Designing an antibody Fv against PTS sugar transporter subunit IIB

A methionine projects from a helix of PTS sugar transporter subunit IIB, offering a flexible, nonpolar side chain that both chains of our starting antibody Fv touch.

The target sequence is: MVTIRLFCAAGMSTSLLVNKMKEAATKKGIEADIAAFPEGQMHEHLEGVNVALLGPQVGYRLGAAKEICGPKGVPVDVIPMVDYGMMNGEKVLDFALKLAGK

The starting design is: VH: QVQLQESGPGLVKPSQTLSLTCSFSGFSLSTIDSLLGWIRQPSGKGLEWLAYISSAEAKLYNPSLKSRLTISKDTSKNQVSLKITSVTAADTAVYFCARVEEDSFAYWGQGTLVTVSS VL: DIQMTQSTSSLSASVGDRVTITCRASQRVRNYLAWYQQKPGKAVKLLIYYESKLYSGVPSRFSGSGSGTDYTLTISSLQQEDFATYFCQQGLSMPVTFGQGTKLEIK

Modelled complex:
């Protein structure tokens, strides 16, 4: 079980990307818990999380996100911009798994 | 086959809103995860990315211009539009639309020149 | 912002030459790098995507590579139709950014 949390700009539609990531996880035989939240709620959603991803529009906040995630042992990075724009669930999942050390 | 064509006003006065349209064929923004972008090039200068829009209405804007940009689509007409408010001479450029394939801008229009002048 | 720097603005070469055009990113772009060809009056053409993959229909004399933050486009045997301006582009980090371009002139 890999728990992945996406933190995106408020009002951004992320349900398609999350669904595409879930489809890719199923196709690869990987058990993953994937959900997205507004970036401002990050501190509330890190319990049991293996990896956090920032949407590209909030990428400037990566430093602050590392300060929140670091003490909890949660790696965090920004989703590659073109993969977010394409809604490329497989590439975003692979990025998350690599960041999580899987 | 994929084709894109930009259209715009040619000449716009400072402080006005620049409106651009990209008309395309050979693909749809309604049924396929497709990404279309706007890029501009001032005369003799490099390319500057302005915005993306996806079939799922995901919109990404260049942060340096974000407050002035609005991208939208009309799927039934196979068109994407870009508006730039409060234009200045710095907005004079050739404007391109382009479709992303394989993580890159694979298909480009010919470009449309927009001049901002009094 | 990731700055893409093409330090050579203009380059002259002869038909048959091997030509290398370089691009440096201010930080790693993790294979999210593309190369484009621009000719006056023509649509911009994608040559190389994902750092080293040749786009469909592009002649095999074009190749791309990268190491660290340095990326190259190579034309193994220059043809007359290859005189153009060449741009690199990163797609990893917002905003998308392009190099300033390298104009290849055929002697």
């Amino acid at each position: 079980m890999v728990t992945i949390r996406l933190f995106c700009a408020a009002g951004m539609s992320t349900s398609l990307l999350v669904n595409k990531m879930k489809e890719a996880a199923t196709k690869k035989g990987i058990e993953a818990d994937i959900a997205a939240f507004p970036e401002g709620q990050m501190h509330e959603h890190l319990e049991g999380v293996n990896v956090a991803l920032l949407g590209p529009q909030v990428g400037y906040r990566l430093g602050a996100a590392k300060e929140i995630c670091g003490p909890k042992g949660v790696p965090v990075d920004v989703i590659p911009m073109v993969d977010y724009g394409m809604m490329n669930g497989e590439k975003v999942l692979d990025f998350a798994l690599k960041l999580a050390g899987k | 086959q994929v084709q894109l064509q930009e259209s715009g006003p040619g000449l716009v006065k400072p402080s006005q809103t620049l409106s651009l349209t990209c008309s395309f064929s050979g693909f749809s923004l309604s049924t396929i995860d497709s990404l279309l972008g706007w890029i501009r090039q001032p005369s003799g200068k490099g390319l500057e990315w302005l915005a993306y829009i996806s079939s799922a209405e995901a919109k990404l804007y260049n942060p340096s211009l974000k407050s002035r940009l609005t991208i939208s689509k009309d799927t039934s007409k196979n068109q994407v539009s870009l508006k730039i408010t409060s234009v200045t001479a710095a907005d004079t450029a050739v404007y391109f639309c382009a479709r992303v394939e394989e993580d890159s801008f694979a298909y480009w229009g010919q470009g449309t020149l927009v001049t901002v002048s009094s | 912002d990731i700055q893409m720097t093409q330090s050579t603005s203009s380059l002259s070469a002869s038909v048959g030459d091997r030509v290398t055009i370089t691009c440096r990113a201010s930080q790693r772009v993790r294979n999210y790098l593309a190369w484009y060809q621009q000719k006056p009056g023509k649509a911009v053409k994608l040559l190389i995507y994902y750092e080293s993959k040749l786009y469909s229909g592009v002649p095999s004399r074009f190749s791309g590579s990268g190491s660290g933050t340095d990326y190259t486009l190579t034309i193994s045997s220059l043809q007359q139709e290859d005189f153009a301006t060449y741009f690199c582009q990163q797609g990893l980090s917002m905003p998308v950014t392009f190099g300033q371009g390298t104009k290849l002139e055929i002697k």

Every structure and effect described here is a prediction, and none comes from a binding experiment. Binder residues are marked HC (heavy chain) or LC (light chain) and numbered sequentially along each chain, without an antibody numbering scheme. Each design is made from, and compared with, the best one so far, called the parent sequence.

At the start, that methionine, target Met81, is surrounded by HC Trp49, HC Tyr52, LC Met94 and LC Val96, and shares a backbone hydrogen bond with LC Leu92. Nearby, HC Leu35 covers target Gly85 and Met86.

The first design changes HC Leu60 to Ile and HC Val100 to Thr, and computed binding goes down sharply. In the parent sequence, HC Leu60 in CDR-H2 rests on target Gln57 and Tyr84, and HC Val100 in CDR-H3 on target Met86. The edits reshape one nonpolar side chain and make the other polar, but the model cannot place this binder reliably, so the cause is uncertain.

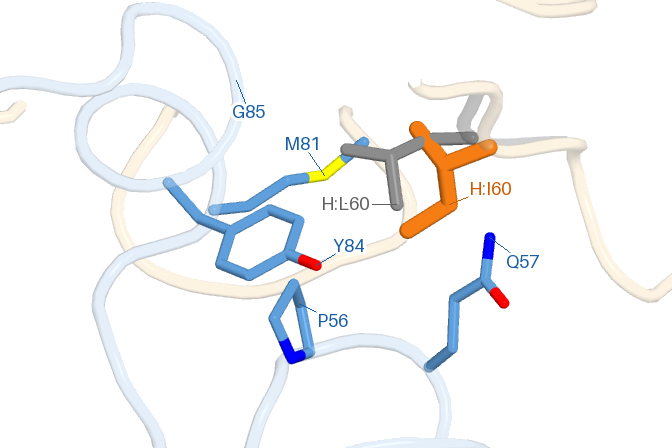
HC Leu60 to Ile is overlaid on the parent pose near target Gln57 and Tyr84, with the old side chain gray, the new one orange and target residues blue. These views use one predicted model apiece and draw its polar contacts as dashes; the text follows the consensus of the predictions, so the two can differ.

With HC Ser54 to Glu and LC Met94 to Phe, the Fv is far less likely to bind, by the model. HC Ser54 in CDR-H2 only grazes target Gly85, while LC Met94 in CDR-L3 lies against target Pro56, Gln57 and Met81. An added charge or a rigid ring may fit poorly, though again there is no dependable pose to inspect.

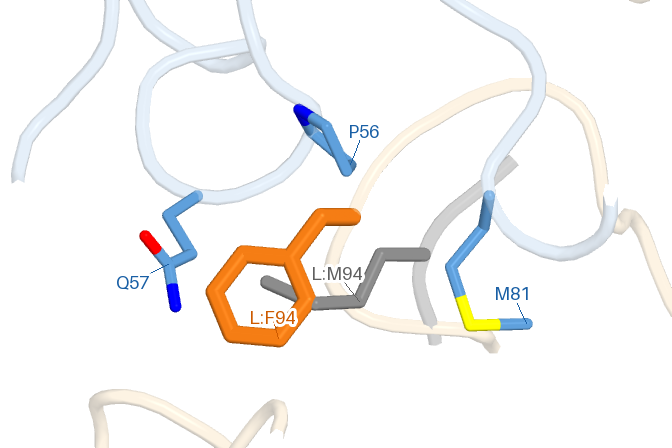
LC Met94 to Phe is shown with target Pro56, Gln57 and Met81.

Changing HC Asp103 to Gln and LC Met94 to Leu sends computed binding up sharply. HC Asp103 in CDR-H3 forms a salt bridge with target Lys91 but sits near the like charge of target Asp83. Neutral glutamine gives up the bridge, keeps the contact with target Val82 and hydrogen-bonds to the backbone of target Met81 and Val82. LC Leu94 retains methionine's partners and adds a backbone hydrogen bond with target Pro56. Less repulsion and better backbone pairing plausibly help, but the binder also adopts a different pose, and neither edit is tested alone. This design becomes the parent sequence.

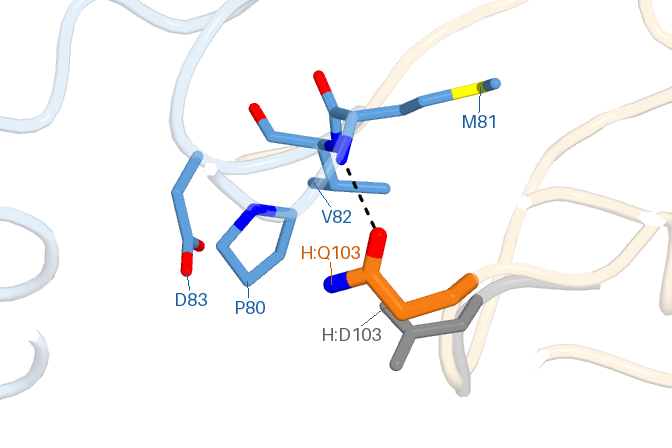
HC Asp103 to Gln appears beside target Met81, Val82 and Asp83, with the old binder overlaid on the new pose.

Next come HC Asp33 to Pro and HC Ala56 to Gly, and computed binding goes down. HC position 33 in CDR-H1 is marginal to the interface with either residue. Glycine removes the methyl group that meets target Met86, and may loosen CDR-H2. HC Ser54 also loses a hydrogen bond to the backbone of target Gly85, and LC Ser93 its packing against target Tyr60.

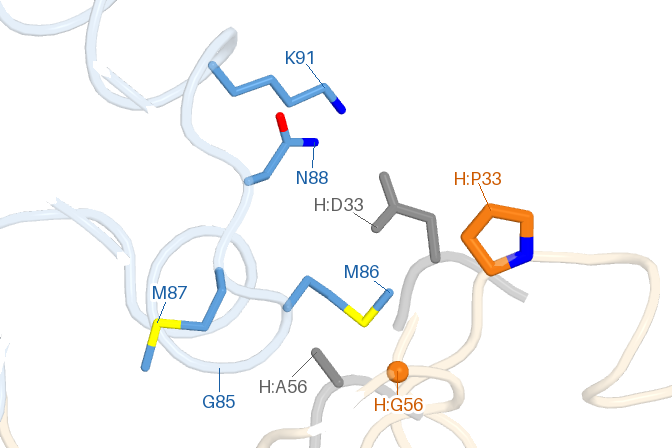
HC Asp33 to Pro and HC Ala56 to Gly are shown near target Gly85, Met86 and Lys91.

Pairing HC Asp33 to Pro with HC Ser34 to Val makes the Fv less likely to bind, by the model. Both original residues brush target Val82 and Met86. Proline now settles against target Met86, while valine only skims it. These contacts do not explain the decline.

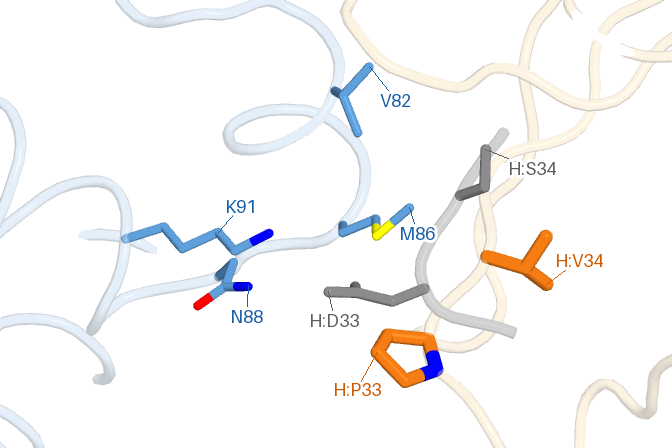
HC Asp33 to Pro and HC Ser34 to Val appear with target Val82 and Met86.

For HC Ile32 to Glu with HC Ser55 to Gly, computed binding goes down a long way. Both positions begin at the fringe of target Met86; glutamate stays there, and glycine makes no lasting contact. So little changes at the interface that the cause may lie in the loops themselves.

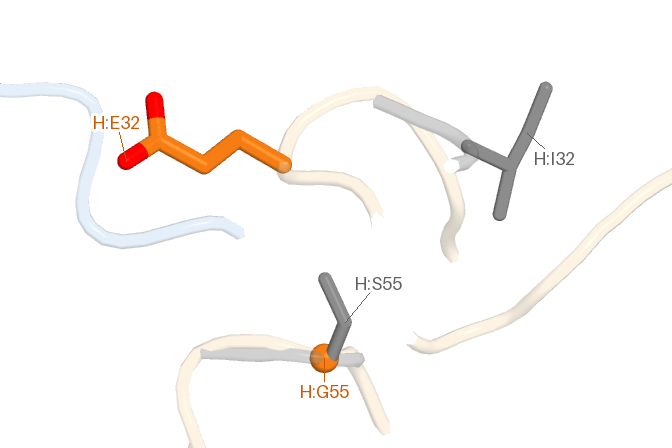
HC Ile32 to Glu and HC Ser55 to Gly are shown with the old binder overlaid on the new pose.

A design carrying HC Tyr52 to Lys and HC Ser55 to Arg is much less likely to bind, by the model. The tyrosine lies against target Met81, which lysine hardly reaches, and arginine finds no stable partner. HC Leu35 gains contact with target Met86, but HC Ser54, Ala56 and Ala58 lose interactions with target Gly85 and Met86. Positive charges in CDR-H2 seem ill suited to this uncharged patch.

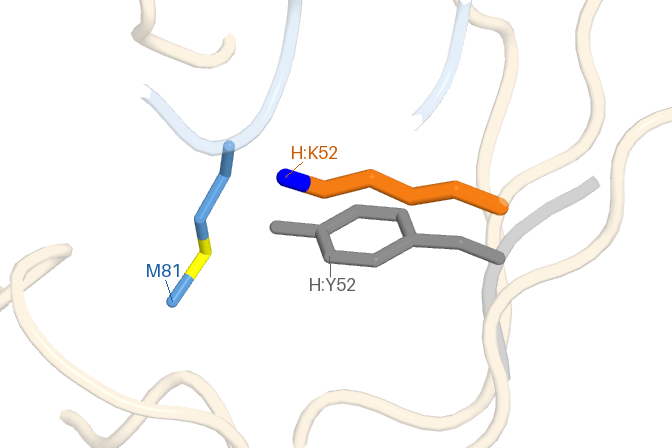
HC Tyr52 to Lys is shown beside target Met81.

After HC Ser54 to Thr and HC Ser55 to Thr, computed binding goes down. HC Thr54 touches target Gly85 and Met86 but, despite its hydroxyl, lacks serine's hydrogen bond to the target backbone. HC position 55 stays peripheral, while HC Ala56 and Ala58 lose their packing. The extra methyl groups may keep the loop from seating closely.

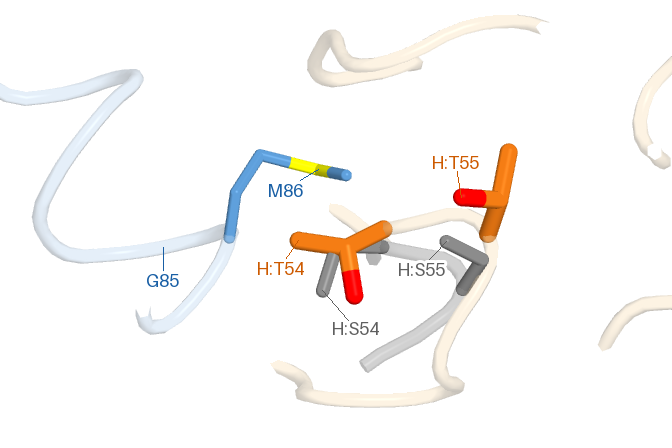
HC Ser54 to Thr and HC Ser55 to Thr appear with target Gly85 and Met86.

Combining HC Val100 to Trp with LC Leu92 to Ile drives computed binding steeply down. LC position 92 contacts target Val78 either way. Where valine only grazes target Val82, tryptophan presses on target Met81, and HC Gln103 loses its packing and its hydrogen bonds to the target backbone. The large ring probably displaces the glutamine, and a new salt bridge from HC Asp33 to target Lys91 apparently cannot compensate.

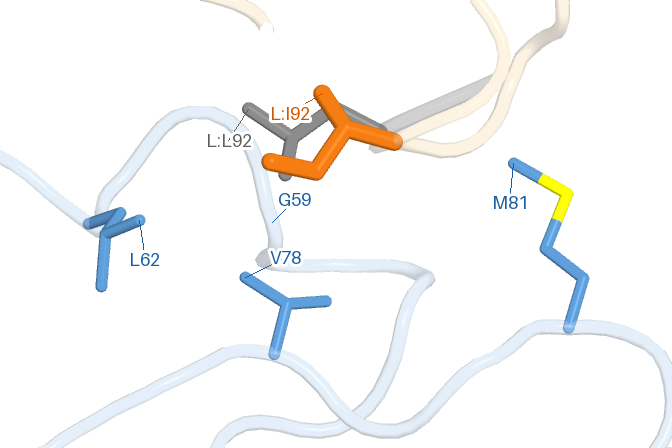
LC Leu92 to Ile is shown among target Gly59, Leu62, Val78 and Met81.

HC Ser55 to Arg together with LC Leu94 to Tyr leaves the Fv far less likely to bind, by the model. Arginine again has no steady partner. Tyrosine keeps leucine's neighbours but loses the backbone hydrogen bond with target Pro56, perhaps because its ring needs more room. The pose shifts, creating some contacts, including a hydrogen bond from HC Gln103 to target Asp83, while breaking others, including that from HC Ser54 to target Gly85.

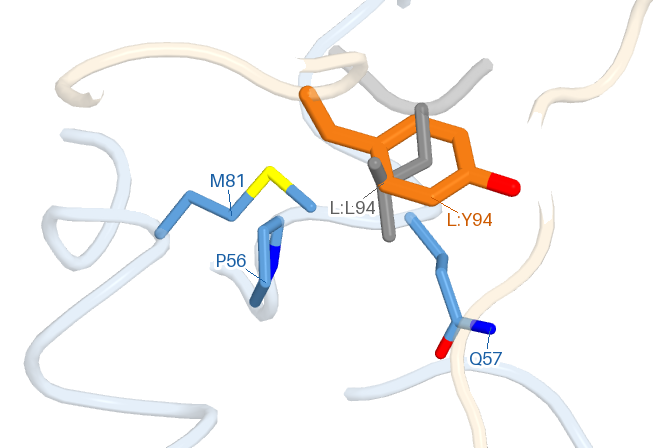
LC Leu94 to Tyr appears beside target Pro56, Gln57 and Met81.

With HC Leu29 to Phe and LC Gly91 to Ser, computed binding goes up. HC position 29 has no sustained target contact before or after. In CDR-L3, glycine scarcely reaches target Met81, whereas serine fits against it. Filling a small gap is a reasonable explanation, although the phenylalanine could help from within the antibody. Both edits enter the parent sequence.

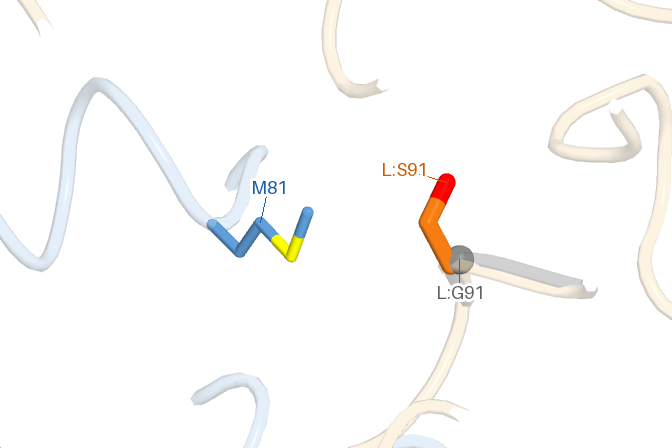
LC Gly91 to Ser is shown next to target Met81.

Changing HC Gln103 to Ile and LC Arg30 to Lys brings computed binding down sharply. Isoleucine still touches target Val82, but its side chain cannot hydrogen-bond to the backbone there. In CDR-L1, lysine keeps arginine's charge yet loses both the salt bridge with target Asp77 and the contact with target Leu62, possibly through its shorter reach. LC Ser91 and Ser93 lose interactions too, and either edit could be responsible.

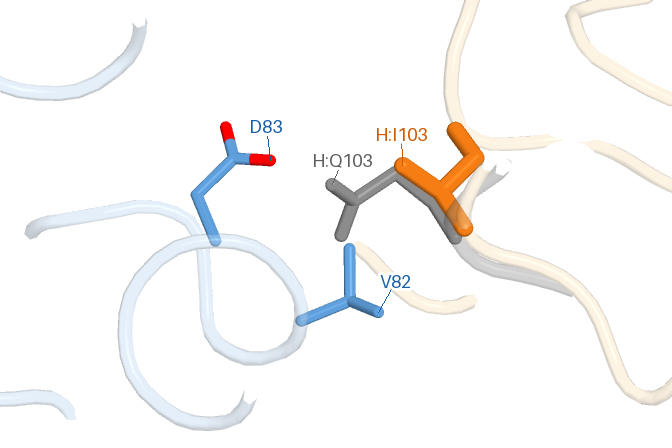
HC Gln103 to Ile appears near target Val82 and Asp83, with the old binder overlaid on the new pose.

A design carrying HC Tyr52 to Phe and HC Phe105 to Leu is more likely to bind, by the model. HC Phe52 keeps a ring against target Met81, suggesting that the hydroxyl is dispensable. HC position 105 makes no steady target contact with either residue. Elsewhere, HC Leu60 gains packing on target Tyr84 and HC Val100 on target Met81, a closer fit that could stem from either edit. The parent sequence takes on both.

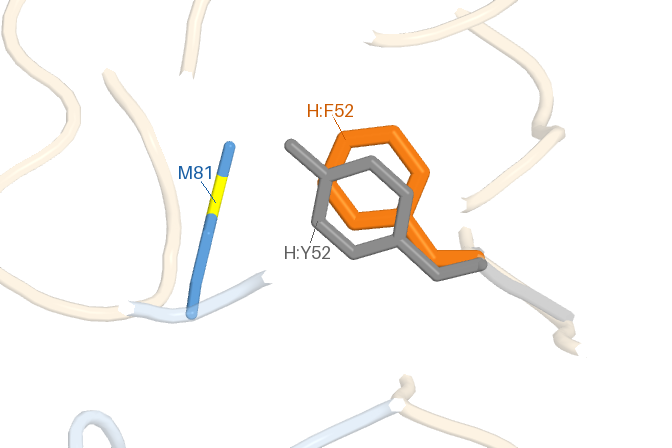
HC Tyr52 to Phe is shown beside target Met81.

For HC Ser34 to Ile with LC Leu94 to Lys, computed binding goes down markedly. HC position 34 remains at the edge of target Met86. Lysine meets target Met81 but gives up leucine's packing on target Pro56 and Gln57, along with the backbone hydrogen bond. The pose shifts and, despite gains elsewhere, HC Ala56, Ala58 and Val100 lose contacts. A charged residue seems a poor substitute in this largely nonpolar spot.

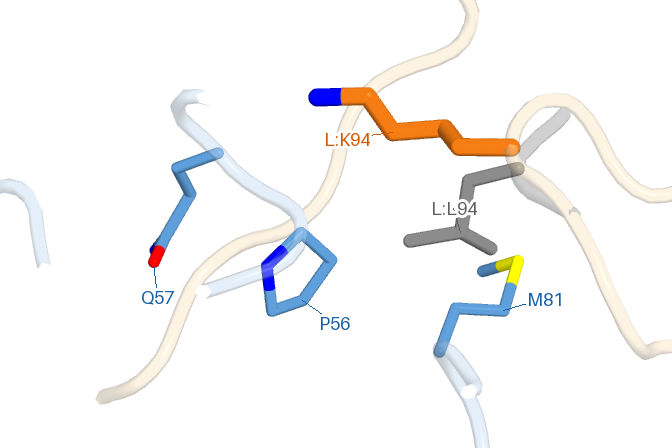
LC Leu94 to Lys appears with target Pro56, Gln57 and Met81, with the old binder overlaid on the new pose.

Pairing HC Asp33 to Tyr with HC Ser54 to Ile makes the Fv much less likely to bind, by the model. The new tyrosine rests on target Met86, and LC Tyr32 gains a hydrogen bond to the backbone of target Val78. Isoleucine, however, touches target Gly85 without serine's hydrogen bond, and HC Leu35, Ala56 and Ala58 lose packing nearby. As with threonine, added bulk may unseat CDR-H2.

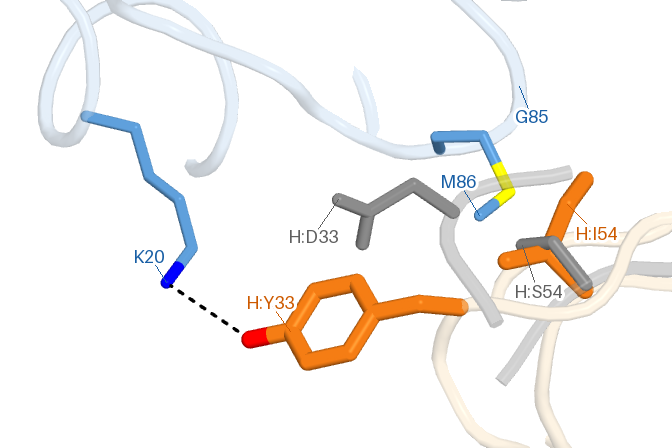
HC Asp33 to Tyr and HC Ser54 to Ile are shown near target Gly85 and Met86, with the old binder overlaid on the new pose.

The best design overall is: VH: QVQLQESGPGLVKPSQTLSLTCSFSGFSFSTIDSLLGWIRQPSGKGLEWLAFISSAEAKLYNPSLKSRLTISKDTSKNQVSLKITSVTAADTAVYFCARVEEQSLAYWGQGTLVTVSS VL: DIQMTQSTSSLSASVGDRVTITCRASQRVRNYLAWYQQKPGKAVKLLIYYESKLYSGVPSRFSGSGSGTDYTLTISSLQQEDFATYFCQQSLSLPVTFGQGTKLEIK

It carries HC Leu29 to Phe, HC Tyr52 to Phe, HC Asp103 to Gln, HC Phe105 to Leu, LC Gly91 to Ser and LC Met94 to Leu. Computed binding goes up greatly from the start, and the interface is predicted with confidence.

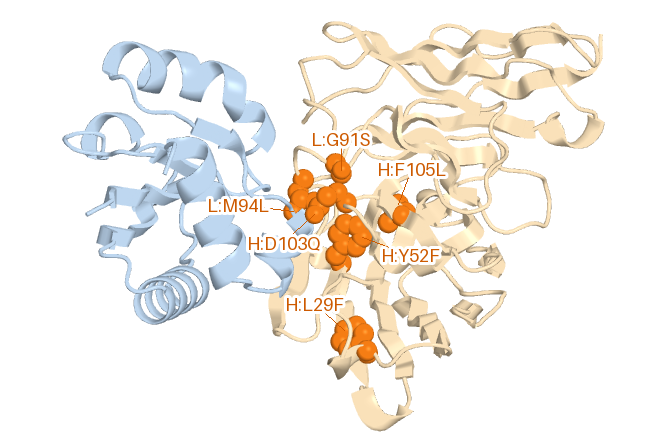
The whole final complex is shown with the target pale blue, the binder pale orange and side chains that differ from the start as orange spheres.

Against this target, the predictions favor a close, uncharged enclosure for target Met81: an aromatic ring at HC position 52, aliphatic HC Leu35, HC Val100 and LC Val96, and small LC Ser91. They also favor hydrogen bonds to the target backbone, from neutral HC Gln103 to target Met81 and Val82, from compact HC Ser54 to target Gly85, and from LC Ser93 and the main chain of LC Leu94 to target Pro56. At the rim, HC Ala56 and Ala58 lie against target Met86 and Gly85, LC Ile2, Gln27 and Ser93 meet target Tyr60, and LC Arg30 pairs with target Asp77.

Because the edits come in pairs, rules for single positions remain inferences. With that caution, the predictions favor avoiding larger residues at HC positions 54 and 100, lysine at HC position 52, an acidic or purely nonpolar side chain at HC position 103, and aromatic or positive residues at LC position 94. Extra packing appears to be a poor trade when it costs one of these hydrogen bonds to the target backbone.